# Design review of a nanobody against a RelE/ParE family toxin

The target was a type II toxin-antitoxin system RelE/ParE family toxin from a Deltaproteobacteria bacterium: MKDFRVEAVAQTEFEEAAVWYENQRLGLGLEFIAEVDRVLIRIAHTDRFSTAPIATIHGGVIRREFVDRFPYHVIFVETETLRRVIMIRRGSSAPARWRSRI

The starting binder was a 124-residue nanobody (VHH): DVQLVESGGGLVQPGGSLRLSCAYSGSISSRTLMDWYRQAPGKERELVAGIIRDSSNYADSTNYADSVKGRFTISRDSAKNTVYLQMNSLKPEDTAVYYCNAKHILKSPQGDYWGQGTQVTVSS

Predicted structure:
């Protein structure tokens, strides 16, 4: 079992998105939180991902998971011992923005 | 380690008003969703109103269920650690136990706190 963390910058991105959705409609932020939580649980507990990583780095790989119903994705670093969420952003963001966070 | 205590419920005639209070203790982050829910006998708990700090303009943002818009107002007094629900033009359909909820976005589900509820009865 790998250790699991969410980096502070990704935590802030998640919080800001949830606030933004709740401002659009009562309860929409709660729905967004539930969908992101489902992804985070999957990242924390999946034994082995079958999809190709989006990049290789020293000591690990970069992986991406999508948030159902919302145009968000979750970027994380995976090593032998750790999964570390580094970005929670809209999928239309510039492609390599996560590179400054590794 | 967050505690929520509702008060202000009671018996009121149709057309009347009540103000519910939700006093909170413990550390509440600025990114906490504060909501009022209600549960009528035989029905599921439903979201009624919510308040959250909009950091872009340093003001609270509020939203309401369609069934209470124009009659209920949610507000916050941060100096008193209290969220209010002002309920005007009450109808028999508003009869329910009202619950205060605080949800820390990053600590779900362990950051989901509930009060014990306060009964509101609208009856002639």
């Amino acid at each position: 079992m790998k250790d699991f963390r969410v980096e502070a910058v990704a935590q802030t991105e998640f919080e800001e998105a949830a606030v933004w959705y709740e401002n659009q409609r009562l309860g929409l932020g709660l729905e967004f939180i539930a969908e992101v939580d489902r992804v985070l649980i999957r990242i924390a507990h999946t034994d082995r991902f079958s999809t190709a990583p989006i990049a290789t780095i020293h000591g690990g790989v970069i992986r991406r998971e999508f948030v159902d119903r919302f145009p968000y994705h979750v970027i994380f670093v995976e090593t032998e011992t750790l999964r570390r969420v580094i970005m929670i952003r809209r999928g239309s963001s510039a492609p390599a923005r996560w590179r400054s966070r590794i | 380690d967050v505690q929520l205590v509702e008060s202000g419920g009671g018996l009121v005639q149709p057309g009347g008003s009540l103000r519910l209070s939700c006093a909170y203790s413990g550390s509440i982050s600025s990114r906490t969703l504060m909501d009022w829910y209600r549960q009528a006998p035989g029905k599921e708990r439903e979201l009624v109103a919510g308040i959250i700090r909009d950091s872009s303009n340093y003001a609270d943002s509020t939203n309401y269920a369609d069934s209470v818009k124009g009659r209920f107002t949610i507000s916050r007094d941060s100096a008193k650690n209290t969220v209010y629900l002002q309920m005007n033009s009450l109808k028999p359909e508003d009869t329910a136990v009202y619950y205060c909820n605080a949800k820390h976005i990053l600590k779900s589900p362990q950051g989901d706190y509930w009060g014990q509820g306060t009964q509101v009865t609208v009856s002639s």

The site was a mostly helical face of the target, where nonpolar Phe14, Ala18, Val19, Leu30 and Ile33 lay among acidic Glu15, Glu22 and Asp37. All three CDR loops of the binder touched this face, while its framework met target Asn23 and the loop residue Leu26. Numbering runs sequentially along each chain and follows no antibody scheme.

Every structure and outcome here reflects a prediction model's view of the interface, and none was measured in a laboratory. Each variant was made by changing the best binder so far, called the reference, and was compared with it.

Variant 1. Serine in place of Arg31, with proline in place of Ile105, ranked worse than the starting design, which stayed the reference. Arg31 in CDR1 had rested against target Glu15, and Ile105 in CDR3 against target Phe14, Glu15, Ala18 and Ile33. The model could not place the variant reliably, so there were no new contacts to read. Serine shortens the reach of one loop and proline restricts the backbone of the other, and either could have been responsible.

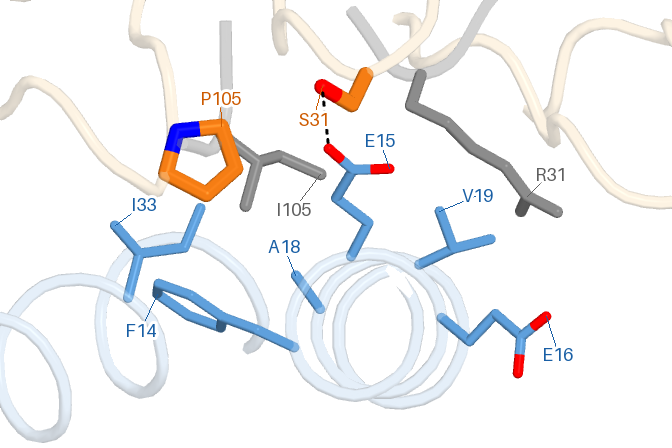
Serine in place of Arg31 and proline in place of Ile105, with old side chains gray, new ones orange, and target residues including Phe14, Glu15 and Ile33 blue. Here and below, any dashes link polar atoms that lie close in one sampled model; the discussion ignores those that don't recur across predictions.

Variant 2. Phenylalanine in place of Leu33 was predicted to be beneficial and became the reference. Leucine at this CDR1 position had touched target Glu22 and Leu30. The ring kept both and also reached target Ala18, Gly29 and Ile33, suggesting that it filled a largely nonpolar space that leucine had left partly empty.

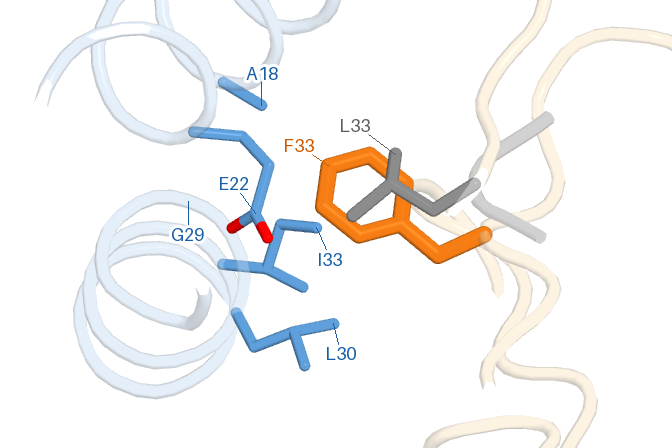
Phenylalanine in place of Leu33, beside target Ala18, Glu22, Gly29, Leu30 and Ile33.

Variant 3. With glutamate in place of Arg31 and glycine in place of Asp35, the design was less likely to bind, by the model, and was dropped. In the reference, Arg31 formed a salt bridge with target Glu15 and a hydrogen bond to target Gln11. Glutamate lost both and set a negative charge beside Glu15. Glycine removed a similar pairing of like charges, between binder Asp35 and target Glu22, but made no lasting contact itself. Packing by binder Phe33 and Ile105 also thinned. Repulsion at position 31 was a plausible cause, although the two CDR1 changes were not separated.

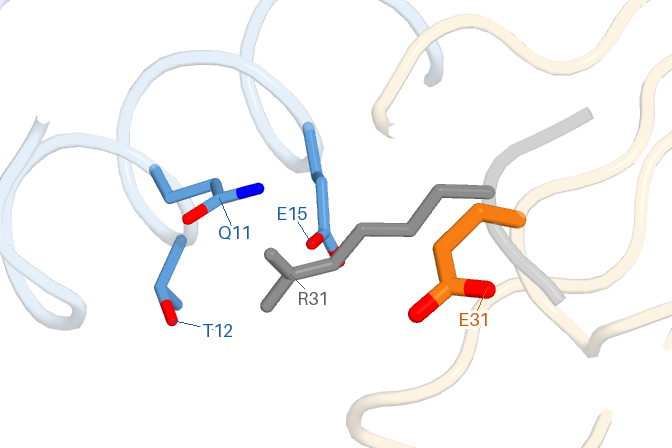
Glutamate in place of Arg31, near target Gln11, Thr12 and Glu15.

Variant 4. Histidine in place of Arg31 was predicted to be neutral, so the reference kept arginine. Histidine lay against target Glu15 and hydrogen-bonded to it, without the salt bridge or the bond to target Gln11. A polar partner for Glu15 was apparently enough.

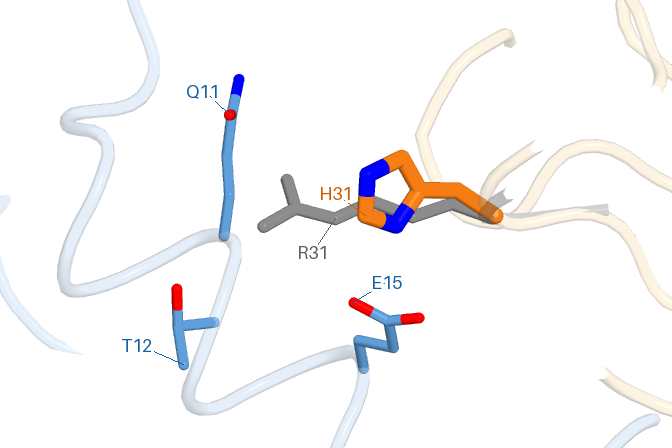
Histidine in place of Arg31, with target Gln11, Thr12 and Glu15.

Variant 5. Leucine in place of Phe33, together with glycine in place of Pro109, was predicted to be severely damaging, and neither was kept. No dependable binding arrangement emerged. The first change gave up the ring's broad packing, while Pro109 in CDR3 had made no consistent target contact. Because the starting design had a defined interface with Leu33, the added flexibility of glycine may have contributed too.

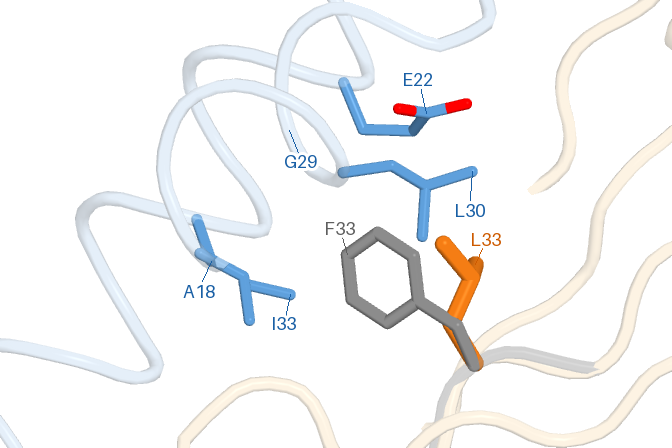
Leucine in place of Phe33, overlaid on the reference pose among target Ala18, Glu22, Gly29, Leu30 and Ile33.

Variant 6. Lysine in place of Arg31 ranked about level with the reference, which stood. Lysine still leaned on target Glu15, but lacked arginine's salt bridge and its hydrogen bond to target Gln11. As with histidine, those particular bonds seemed dispensable when the side chain remained compatible with an acidic neighbor.

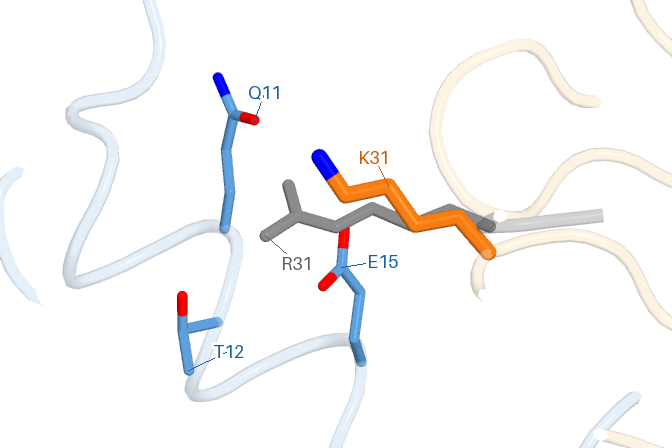
Lysine in place of Arg31, beside target Gln11, Thr12 and Glu15.

Variant 7. Methionine in place of Phe33 was predicted to diminish binding and was set aside. It retained target Glu22, Leu30 and Ile33 but no longer reached Ala18 or Gly29. Hydrophobicity alone seemed insufficient here, probably because a flexible chain covers the surface less fully than a broad, rigid ring.

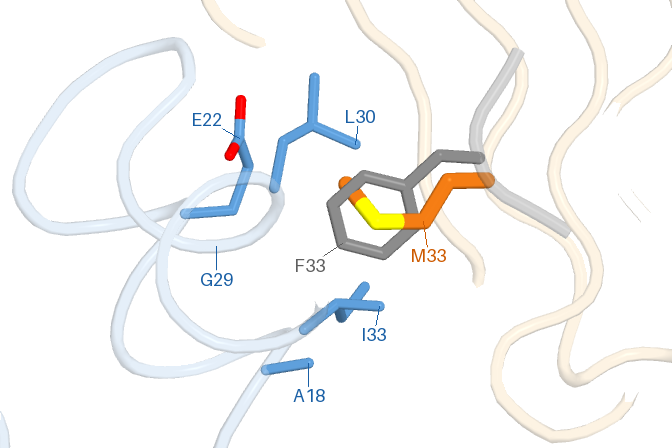
Methionine in place of Phe33, among target Ala18, Glu22, Gly29, Leu30 and Ile33.

Variant 8. Asparagine in place of Gln110 was predicted to be tolerated, with no gain to carry forward. Neither amide held a steady contact with the target from this CDR3 position, so shortening the side chain presumably mattered little.

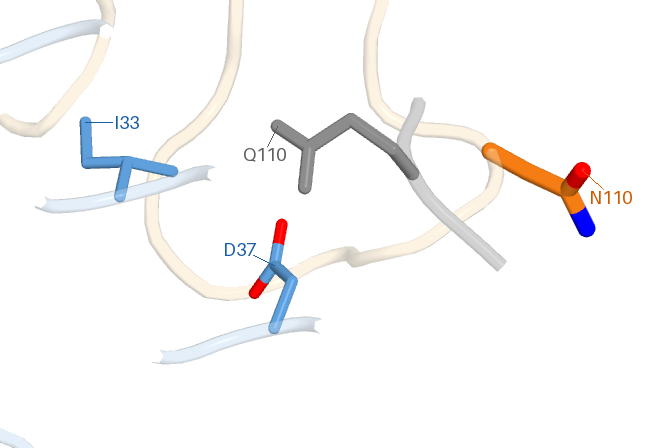
Asparagine in place of Gln110, shown with target Ile33 and Asp37.

Variant 9. Lysine in place of Ile105 ranked far worse, and isoleucine stayed. It had packed against target Phe14, Glu15 and Ile33, whereas the lysine variant found no convincing position on the target. The likely cost was burying a charge against nonpolar side chains, which the nearby acid apparently could not offset.

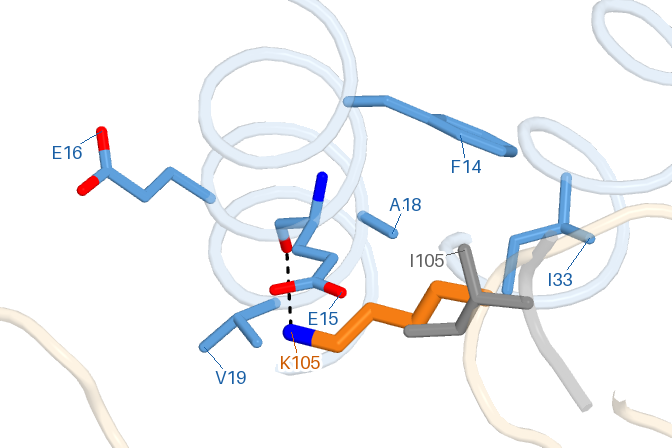
Lysine in place of Ile105, with target residues including Phe14, Glu15, Ala18 and Ile33.

Variant 10. Tyrosine in place of Ile52 was predicted to boost binding and gave the new reference. Isoleucine in CDR2 had touched only target Val19. Tyrosine extended across target Val19, Glu22 and Asn23 and hydrogen-bonded to Asn23, which lost its bond to binder Ser61. Binder Phe33 meanwhile exchanged target Gly29 for Val19. A ring with a polar tip appeared well suited to this partly nonpolar, partly polar stretch of helix.

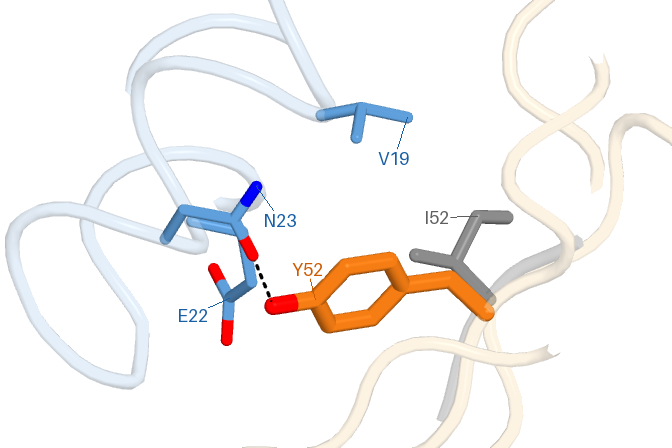
Tyrosine in place of Ile52, against target Val19, Glu22 and Asn23.

Variant 11. Threonine in place of Asp35 and phenylalanine in place of Leu106 were together predicted to be advantageous, and both entered the reference. Threonine removed the negative charge near target Glu22 and only grazed target Leu30. In CDR3, phenylalanine kept leucine's contacts with target Gln11 and Phe14 and added Val6 and Leu40. Relief of repulsion and wider nonpolar packing were both reasonable explanations, but neither change was tested alone.

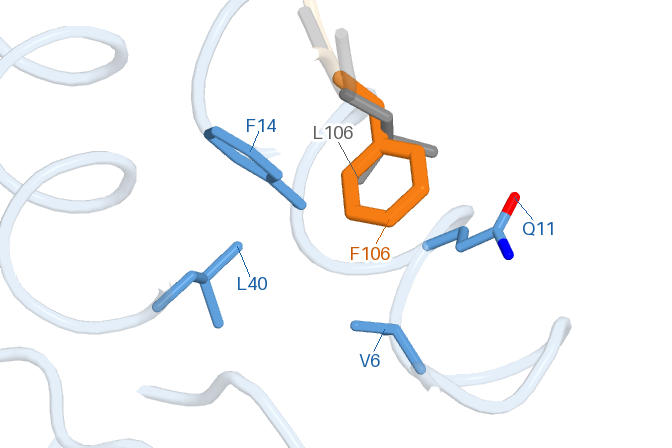
Phenylalanine in place of Leu106, among target Val6, Gln11, Phe14 and Leu40.

Variant 12. Tryptophan in place of both Tyr52 and Phe106 was predicted to be deleterious, leaving the reference as it was. Trp52 covered the same target residues as tyrosine but lacked the hydrogen bond to Asn23, and Trp106 missed target Leu40. Binder Arg31 also lost its bond to target Gln11, and binder Asp54 its contact with target Val19. The larger rings may have fitted less well, though the cost could not be assigned to either.

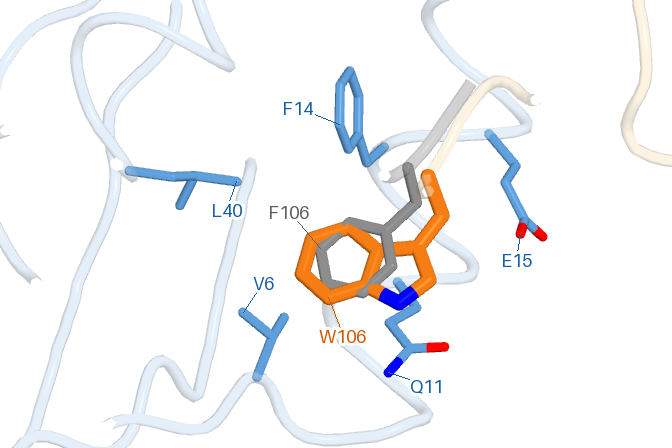
Tryptophan in place of Phe106, with target Val6, Gln11, Phe14, Glu15 and Leu40.

Variant 13. Glutamine in place of Ser55 was neutral in the prediction and was not adopted. Serine in CDR2 had no regular partner on the target, while the longer glutamine reached target Glu15 and hydrogen-bonded to it. Binder Ser108 also gained a bond to target Asp37. These additions brought no benefit, perhaps because exposed polar groups bond about as well with water.

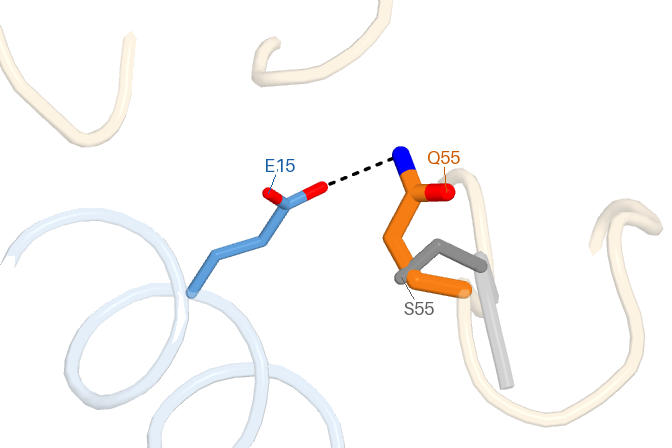
Glutamine in place of Ser55, near target Glu15.

Variant 14. Lysine in place of Tyr52 made binding less likely, by the model, so tyrosine remained. Lysine still touched target Val19 and Glu22 and hydrogen-bonded to Asn23, but no longer packed against that asparagine. Tyrosine's advantage therefore seemed to involve the ring's surface, which a hydrogen bond and a positive charge near Glu22 did not replace.

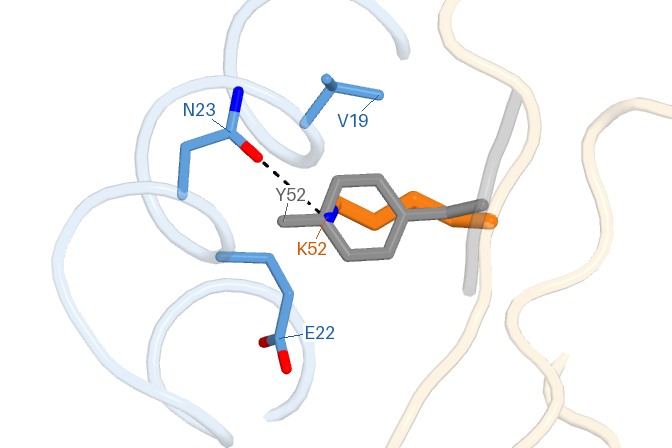
Lysine in place of Tyr52, beside target Val19, Glu22 and Asn23.

Variant 15. Valine in place of Phe33 was predicted to be strongly deleterious and was discarded. The ring had spanned target Ala18, Val19, Glu22, Gly29, Leu30 and Ile33, of which valine reached only Leu30. Binder Lys103 also slipped off that leucine. Along with the leucine and methionine results, this suggested that position 33 needed enough bulk and breadth to fill the center of the site.

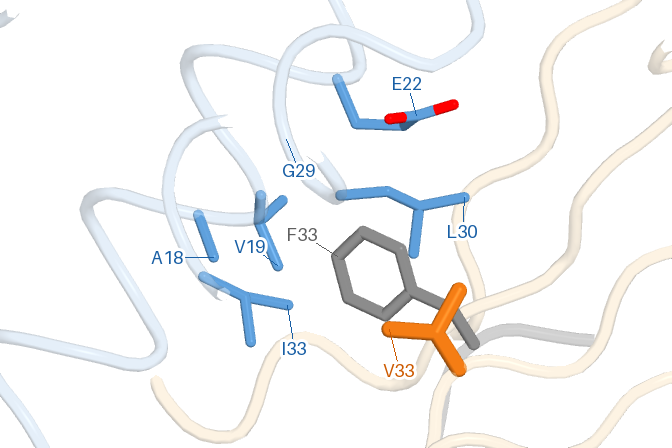
Valine in place of Phe33, with target Ala18, Val19, Glu22, Gly29, Leu30 and Ile33.

Variant 16. Glutamine in place of Ser55, this time with lysine in place of Asn57, ranked better, and the pair was carried forward. Gln55 merely brushed target Glu15, position 57 in CDR2 had no stable target contact before or after, and binder Phe33 lost target Gly29. Since glutamine alone had been neutral, the gain seemed to require Lys57, by itself or in combination. The contacts did not explain it, though longer-range attraction to the acidic site was possible.

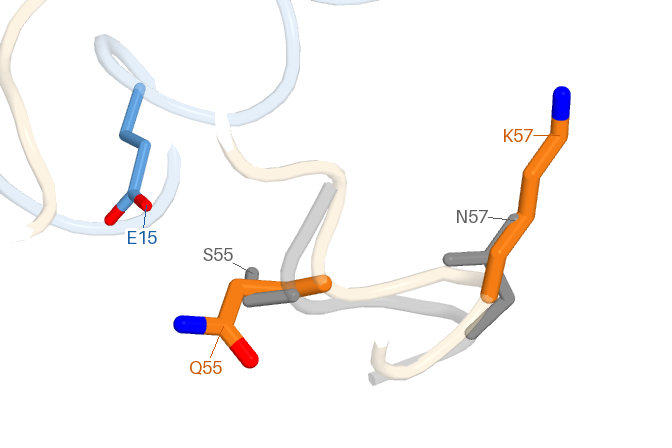
Glutamine in place of Ser55 and lysine in place of Asn57, shown with target Glu15.

Variant 17. Alanine in place of Lys103 was predicted to be beneficial and became the reference. The CDR3 lysine had lain against target Leu30 and Ile33, whereas alanine scarcely reached Leu30. Elsewhere, binder Arg31, Phe106 and Lys107 gained packing against target Gln11, Leu40 and Asp37, respectively. Removing a long, charged side chain from a nonpolar patch may have let its neighbors settle more closely.

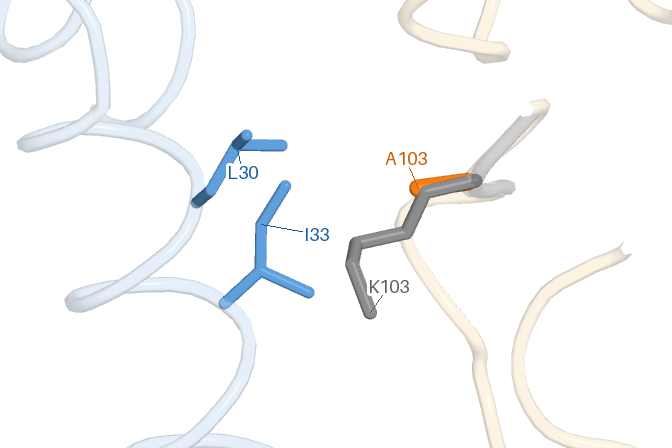
Alanine in place of Lys103, near target Leu30 and Ile33.

Variant 17 was the best design overall, ranking far better than the start with a confidently predicted interface. It carried Phe33, Thr35, Tyr52, Gln55, Lys57, Ala103 and Phe106 as its changes.

Its sequence was: DVQLVESGGGLVQPGGSLRLSCAYSGSISSRTFMTWYRQAPGKERELVAGIYRDQSKYADSTNYADSVKGRFTISRDSAKNTVYLQMNSLKPEDTAVYYCNAAHIFKSPQGDYWGQGTQVTVSS

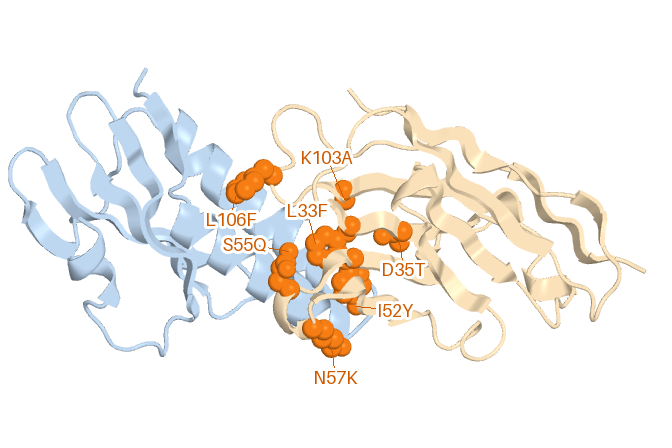
The whole final complex, with the target pale blue, the binder pale orange, and side chains that differ from the start as orange spheres.

The predictions favored broad nonpolar packing on this target, edged with polar contacts. Binder position 33 did best with phenylalanine, covering target Ala18, Val19, Glu22, Leu30 and Ile33. Position 52 favored tyrosine, which combined ring packing with a hydrogen bond to target Asn23. Binder Ile105 and Phe106 covered the patch around target Phe14, although Phe106 shared its credit with Thr35. Framework Leu47 and Asn63 held target Leu26 and were never varied.

Around that core, the model accepted arginine, lysine or histidine at binder position 31, preferred alanine to lysine at 103, and favored Lys57 in the company of Gln55. It argued against smaller or more flexible side chains at 33 and against lysine at 52 or 105. On the weaker evidence of paired changes, it also disfavored proline at 105, glycine at 109, tryptophan at both 52 and 106, and acidic side chains facing target Glu15 or Glu22.